# Editing a nanobody against molybdopterin synthase

A tryptophan, with its broad indole ring, sits on a strand of the bacterial molybdopterin synthase catalytic subunit. That strand and the nearby helices and loops form the site considered here.

Target sequence: MNRVTDDPIALEPLLTETADPSAGALVVFGGTVRDHHEGRRVAAIAYSAYRPMAERVLAELEAEVTERYGVQACRIVHRVGELAVGEESVVVVVRAAHRAEAFEAGRYAIDTLKVRAPFWKDEHYEDGTRAYQSGVPLAP

Starting nanobody (VHH) sequence: QLQLVESGGGLVQAGGSLRLSCTASGSTGKMGWFRQGPGKEREFVAVIIHVHGKTYYVDSVKGRFTISRDNAKNTLYLQMNSLKSEDTAVYYCAAISDDPYNTNYWGKGTRVTVSS

The predicted pose of the binder on its target:
């Protein structure tokens, strides 16, 4: 069960893996690549991470969310590599007894992921440039 | 916009030490170091996460490198000890903004050369 993947994120396995008859609520959050960033049109985004650390951070976050909100399941998958516009970079699945906990847990999971999770992104703009705010581009 | 300025790179003998600095022009949520060796892809070195101060390192530098931050100076450090020739690289400071966009910012890099 990988939390970090090079492949498009498959939702169906996550729904099957988290199924629980005692849960009355399902919340799914998907973060998708947008066609613009800071007013510029985006062609793609490259995500990178040090995978052993990223796997551990996501596992710790899943456990924290589950304990804090008393949910039946919290699963987080983040994609790395080059993603096209519209592809999902992250999916969060929450299974909880009731809708209030499900939404709160899902919100907390994604907000905390953005602060703690060590994924770096690099926007590739349609004009062929990259999103290095003050750095040197890696390659032509 | 957020600026990151690295310093402290140079030529050093194997077994020696260097301290890299990175000064940010504003507040950040995550700061870290990456490096790019000759003919290699940019790789993760270390990160410090502001909300709880936890640090993470790539395995090859654990016990030799220490990442830290001086909040008063808004400066990130990388203390590199017991340097090896394989540590030769351009070292980049990286930061992620606090705003909803979570924009990545990169410094221009500082060169570290470890001679045998």
């Amino acid at each position: 069960m990988n939390r970090v993947t090079d492949d498009p994120i498959a939702l169906e396995p996550l729904l099957t893996e988290t199924a629980d008859p005692s849960a009355g609520a399902l919340v799914v959050f998907g973060g998708t690549v947008r066609d613009h960033h800071e007013g510029r049109r985006v062609a793609a985004i490259a995500y990178s991470a040090y995978r052993p650390m990223a796997e551990r951070v996501l596992a710790e976050l899943e456990a924290e969310v589950t304990e804090r909100y008393g949910v039946q399941a919290c699963r987080i998958v983040h994609r790395v590599g080059e993603l096209a516009v519209g592809e999902e970079s992250v999916v969060v699945v929450v299974r909880a007894a009731h809708r209030a906990e499900a939404f709160e847990a899902g919100r907390y999971a994604i907000d905390t992921l953005k602060v703690r999770a060590p994924f770096w992104k690099d926007e590739h703009y349609e004009d062929g440039t990259r999103a290095y705010q003050s750095g040197v581009p890696l390659a032509p | 916009q957020l600026q990151l300025v690295e310093s402290g790179g140079g030529l050093v003998q194997a077994g020696g030490s260097l301290r890299l600095s990175c000064t940010a022009s504003g507040s950040t949520g995550k700061m870290g170091w990456f490096r790019q060796g000759p003919g290699k892809e940019r790789e993760f070195v270390a990160v410090i996460i502001h909300v709880h101060g936890k640090t993470y390192y790539v395995d090859s530098v654990k016990g030799r490198f220490t990442i830290s931050r001086d909040n008063a100076k808004n400066t990130l450090y990388l203390q590199m000890n017991s340097l090896k020739s394989e540590d030769t690289a351009v070292y980049y400071c990286a930061a992620i903004s606090d705003d909803p966009y979570n924009t990545n910012y990169w410094g221009k890099g500082t060169r570290v050369t470890v001679s045998s």

Every structure and binding outcome below is a computational prediction, and none comes from an assay. Numbering runs sequentially along each chain, without an antibody scheme. Each variant is made from, and compared with, the best design so far, called the parent. Edited residues always belong to the binder.

1. The edit is Y105F, and the result is predicted to bind more loosely than the parent. It removes a hydroxyl, but neither design settles into a reliable pose, so contacts cannot explain the loss.

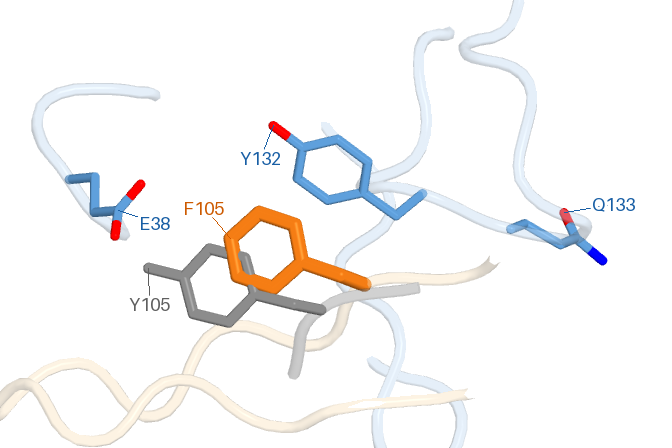
Y105F near target E38, Y132 and Q133, with the old side chain gray, the new one orange and target residues blue. Here and below, any dashes link polar atoms that lie close in one sampled model; the description keeps to bonds found in a majority of the models.

2. If you make I49W, predicted binding goes down. Tryptophan is much bulkier than isoleucine, but with both poses uncertain, the cause stays open.

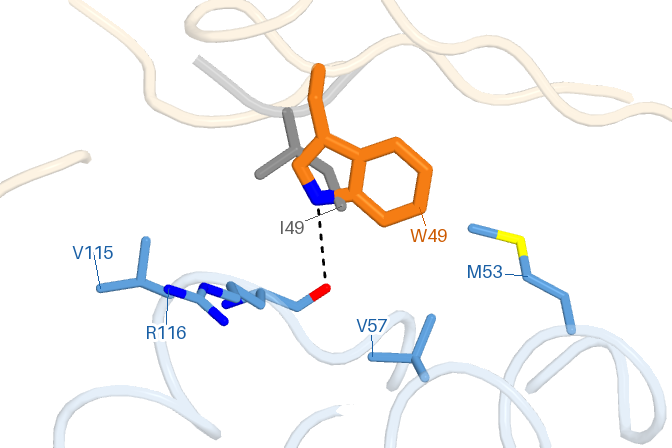
I49W near target M53, V57, V115 and R116.

3. For the N104T variant, predicted binding strength grows greatly, and a defined pose appears. T104 rests against target W120 and K121 and hydrogen-bonds to the K121 backbone. Threonine probably suits this strand because it offers a methyl and a hydroxyl in little space. This variant becomes the parent.

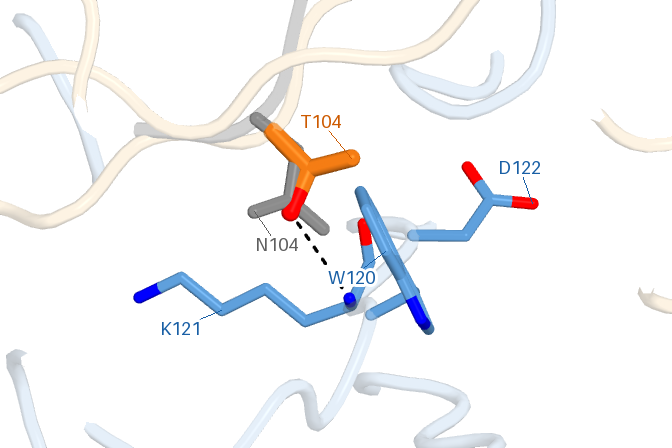
N104T near target W120, K121 and D122.

4. Given G29V, the variant is expected to fall short of the parent. Valine reaches target V115, where glycine has no stable contact, but neighboring binder K30 loses its packing against target V115 and P118. With lysine next door, the exchange seems unfavorable.

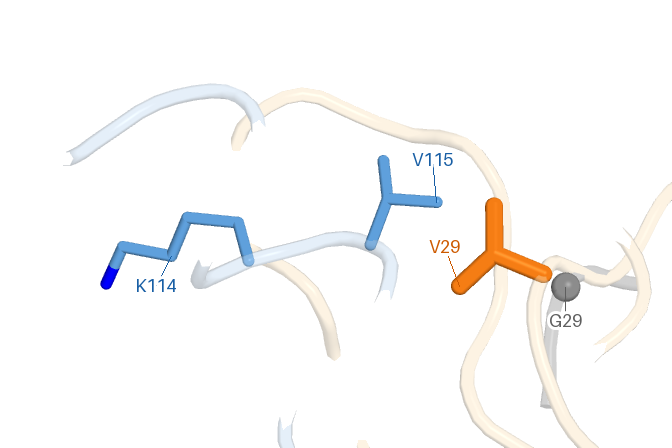
G29V near target K114 and V115.

5. With A94R, the model gives a looser binder than the parent. Arginine keeps alanine's contact with target W120 and adds a salt bridge to D122, but the pose shifts. The binder's N-terminus gains contacts while its K30 leaves target K114, V115 and P118. Accommodating the long side chain may cost more than the bridge returns.

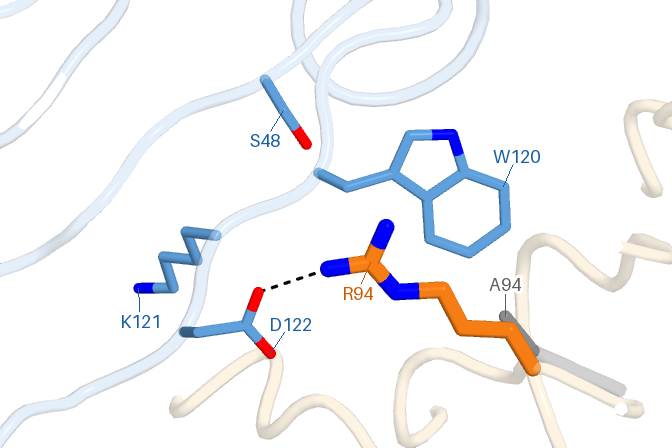
A94R near target S48, W120, K121 and D122.

6. If you make N102D, predicted binding drops sharply. N102 lies against target K114, whereas the aspartate variant cannot be placed with confidence. An acid beside a lysine looks attractive on paper, so this contact does not explain the result.

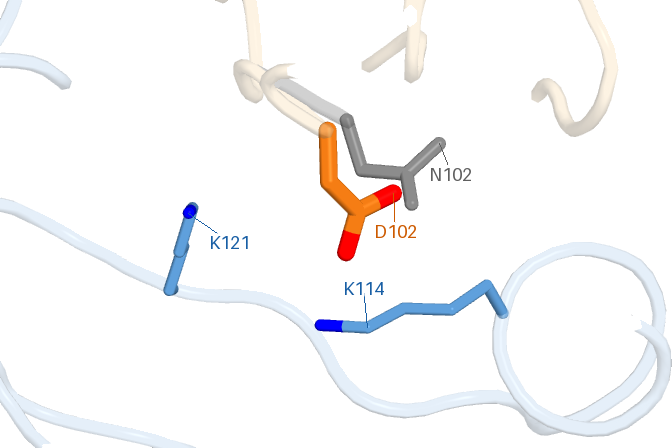
N102D near target K114 and K121.

7. For the Y56Q variant, computed binding strength shrinks greatly. Tyrosine covers M53, R56 and V57 on a target helix, and with glutamine no dependable pose remains. A flexible polar chain is probably a poor substitute for the flat ring.

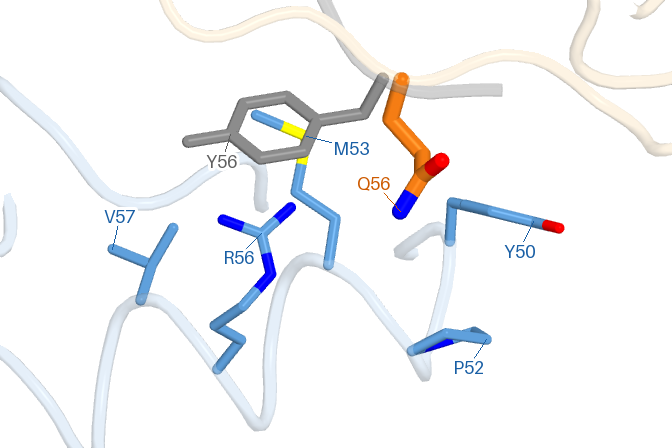
Y56Q near target Y50, P52, M53, R56 and V57.

8. Given V51L, the variant is expected to trail the parent. Valine touches target V115, but the larger leucine finds no lasting partner. Binder K30 and K108 also lose target V115 and V136, respectively. Both side chains are hydrophobic, so shape is the likelier problem.

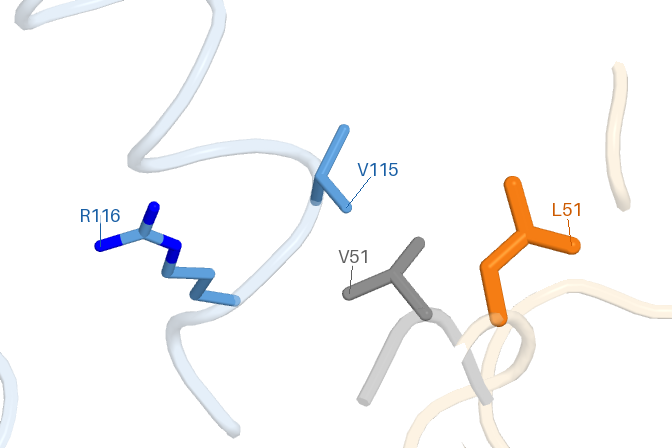
V51L near target V115 and R116.

9. The edit is Y101D, and the result is a tighter predicted binder. The backbone hydrogen bond to target K121 survives, and aspartate adds a salt bridge to target R34. This charge pairing plausibly outweighs the lost contact between binder K108 and target V136. The edit is carried forward.

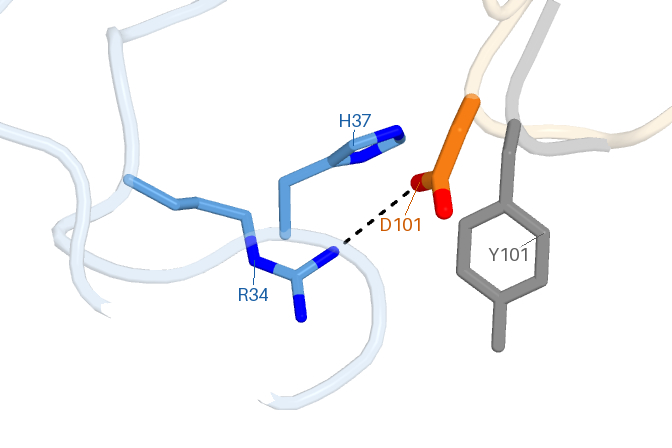
Y101D near target R34 and H37.

10. If you make A94M, modelled binding goes down. Methionine loses alanine's contact with target W120, while binder V47 comes off W120 and binder T104 stops packing against target K121. Together with A94R, this suggests there is room only for a small residue.

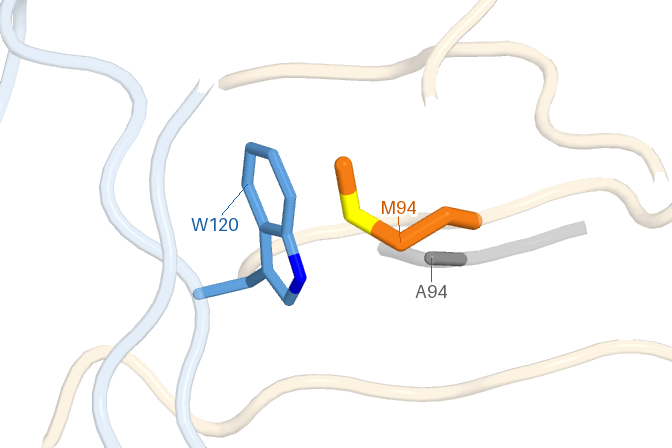
A94M near target W120.

11. For the I96Q variant, predicted binding weakens. Isoleucine lies against target P118 and W120, and glutamine trades that for a hydrogen bond to the target F119 backbone. Elsewhere, a hydrogen bond to target H37 appears as packing contacts with K114 and V115 go. Nonpolar cover for the two rings appears worth more than the new bonds.

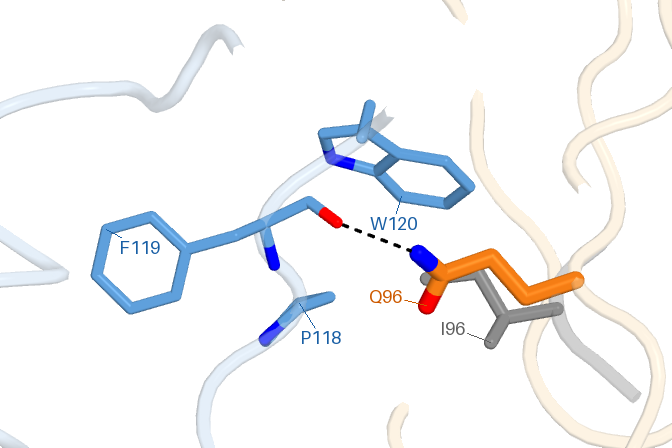
I96Q near target P118, F119 and W120.

12. Given K30M, the variant is expected to surpass the parent by a wide margin. Lysine hydrogen-bonds to the backbone of target K114 and A117 and touches V115 and P118. Methionine gives up those bonds and nestles along target V115, R116, A117 and P118, while binder I49 gains target M53. It likely fills this space without the cost of stripping water from a charge. This variant becomes the parent.

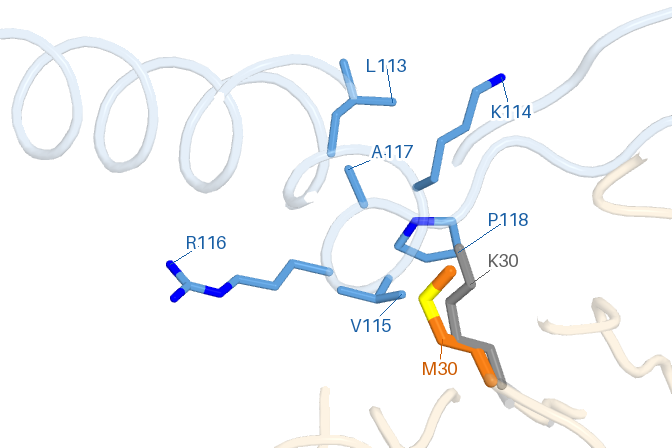
K30M near target L113 through P118.

13. G29V is evaluated again, now beside M30, and the result is predicted to bind more tightly than the parent. Valine again supplies the target V115 contact that glycine lacks. Binder V51 loses V115, but binder I49 gains target R116 and binder D101 gains target H37. The reversal probably arises because M30 keeps its packing where K30 does not, although this parent also carries Y101D. The edit is kept.

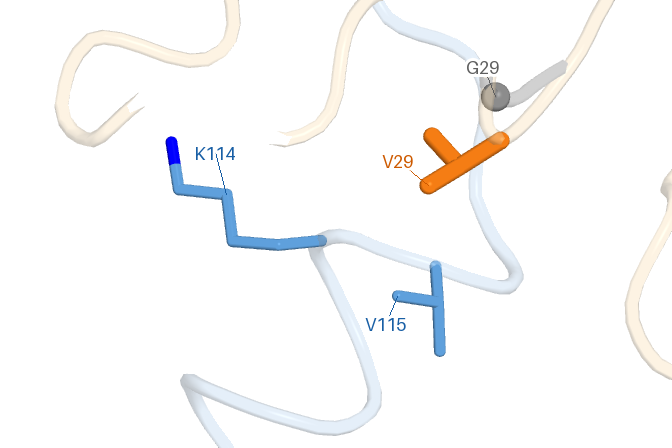
G29V near target K114 and V115.

14. If you make Y56F, predicted binding stays about level. Either ring meets target M53, although binder I49 loses M53 and binder I96 loses target P118. Read alongside Y56Q, this suggests the ring matters more than its hydroxyl. The parent keeps tyrosine.

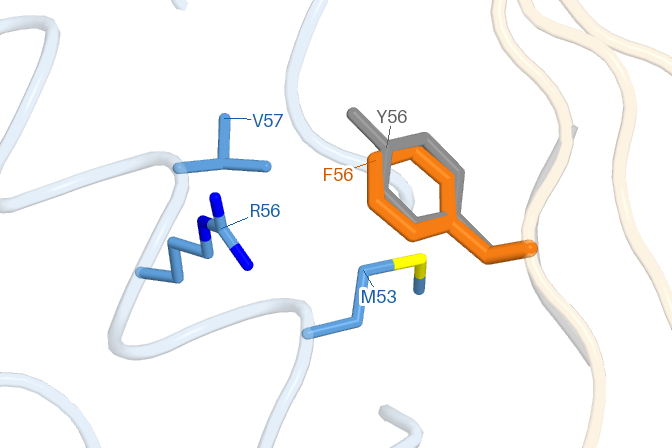
Y56F near target M53, R56 and V57.

15. For the I96R variant, computed binding strength shrinks. Arginine retains target W120 and hydrogen-bonds to the backbone of K114, A117 and F119, and new contacts form elsewhere. However, target P118 loses its packing with binder positions 47, 49 and 96. As with glutamine, polar bonds seem not to repay the lost hydrophobic fit.

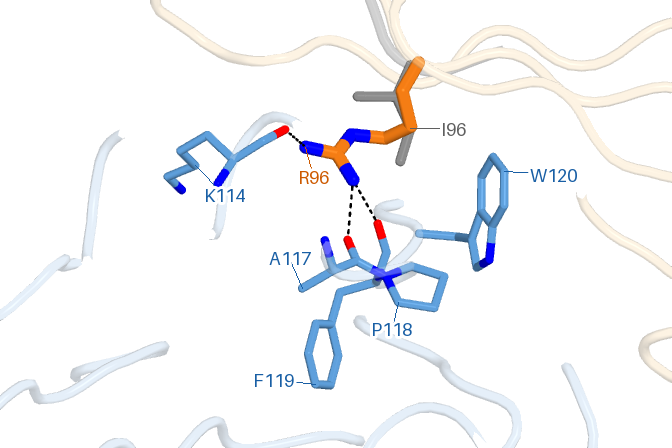
I96R near target K114, A117, P118, F119 and W120.

16. Given T104Y, the variant is expected to fall far short of the parent. Tyrosine lies against target F119 and W120 but loses threonine's packing and hydrogen bond with K121. The pose shifts, separating binder Q36 from target Y132 and binder I49 from target M53 and P118. The ring is probably too large here.

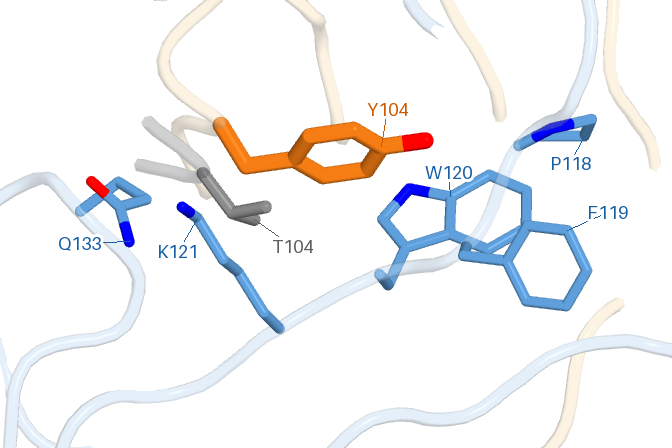
T104Y near target P118, F119, W120, K121 and Q133.

17. With I49T, the result is a looser predicted binder. Isoleucine contacts target M53, R116 and P118, whereas threonine only grazes V115 and R116. Since tryptophan also fares worse in the starting design, a medium-sized hydrophobic side chain seems to fit best.

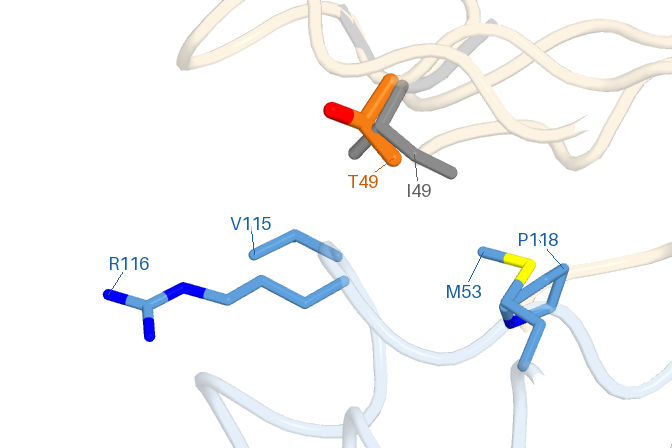
I49T near target M53, V115, R116 and P118.

The best design overall is variant 13, which carries G29V, K30M, Y101D and N104T. It is predicted to bind far better than the start, with a confidently modelled interface.

Final sequence: QLQLVESGGGLVQAGGSLRLSCTASGSTVMMGWFRQGPGKEREFVAVIIHVHGKTYYVDSVKGRFTISRDNAKNTLYLQMNSLKSEDTAVYYCAAISDDPDNTTYWGKGTRVTVSS

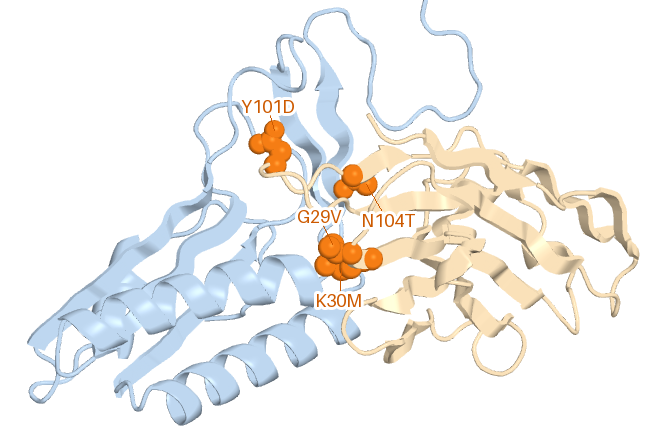
The whole final complex, with the target pale blue, the binder pale orange and side chains that differ from the start as orange spheres.

Against this target, the predictions favor close hydrophobic packing around W120 and P118. Binder F34, V47, A94, I96, T104 and W106 surround the tryptophan. Among the residues tried, position 94 does best with small alanine, 96 with nonpolar isoleucine, and 104 with compact threonine, which also hydrogen-bonds to the target K121 backbone.

Along target V115 to P118, they favor methionine at binder position 30, valine at 29 once that methionine is present, and isoleucine at 49. They also favor an aromatic ring at 56 against target M53, an acid at 101 facing target R34, and neutral asparagine over aspartate at 102. They argue against extra bulk at 49, 51, 94 and 104, and against trading snug nonpolar contacts for added hydrogen bonds.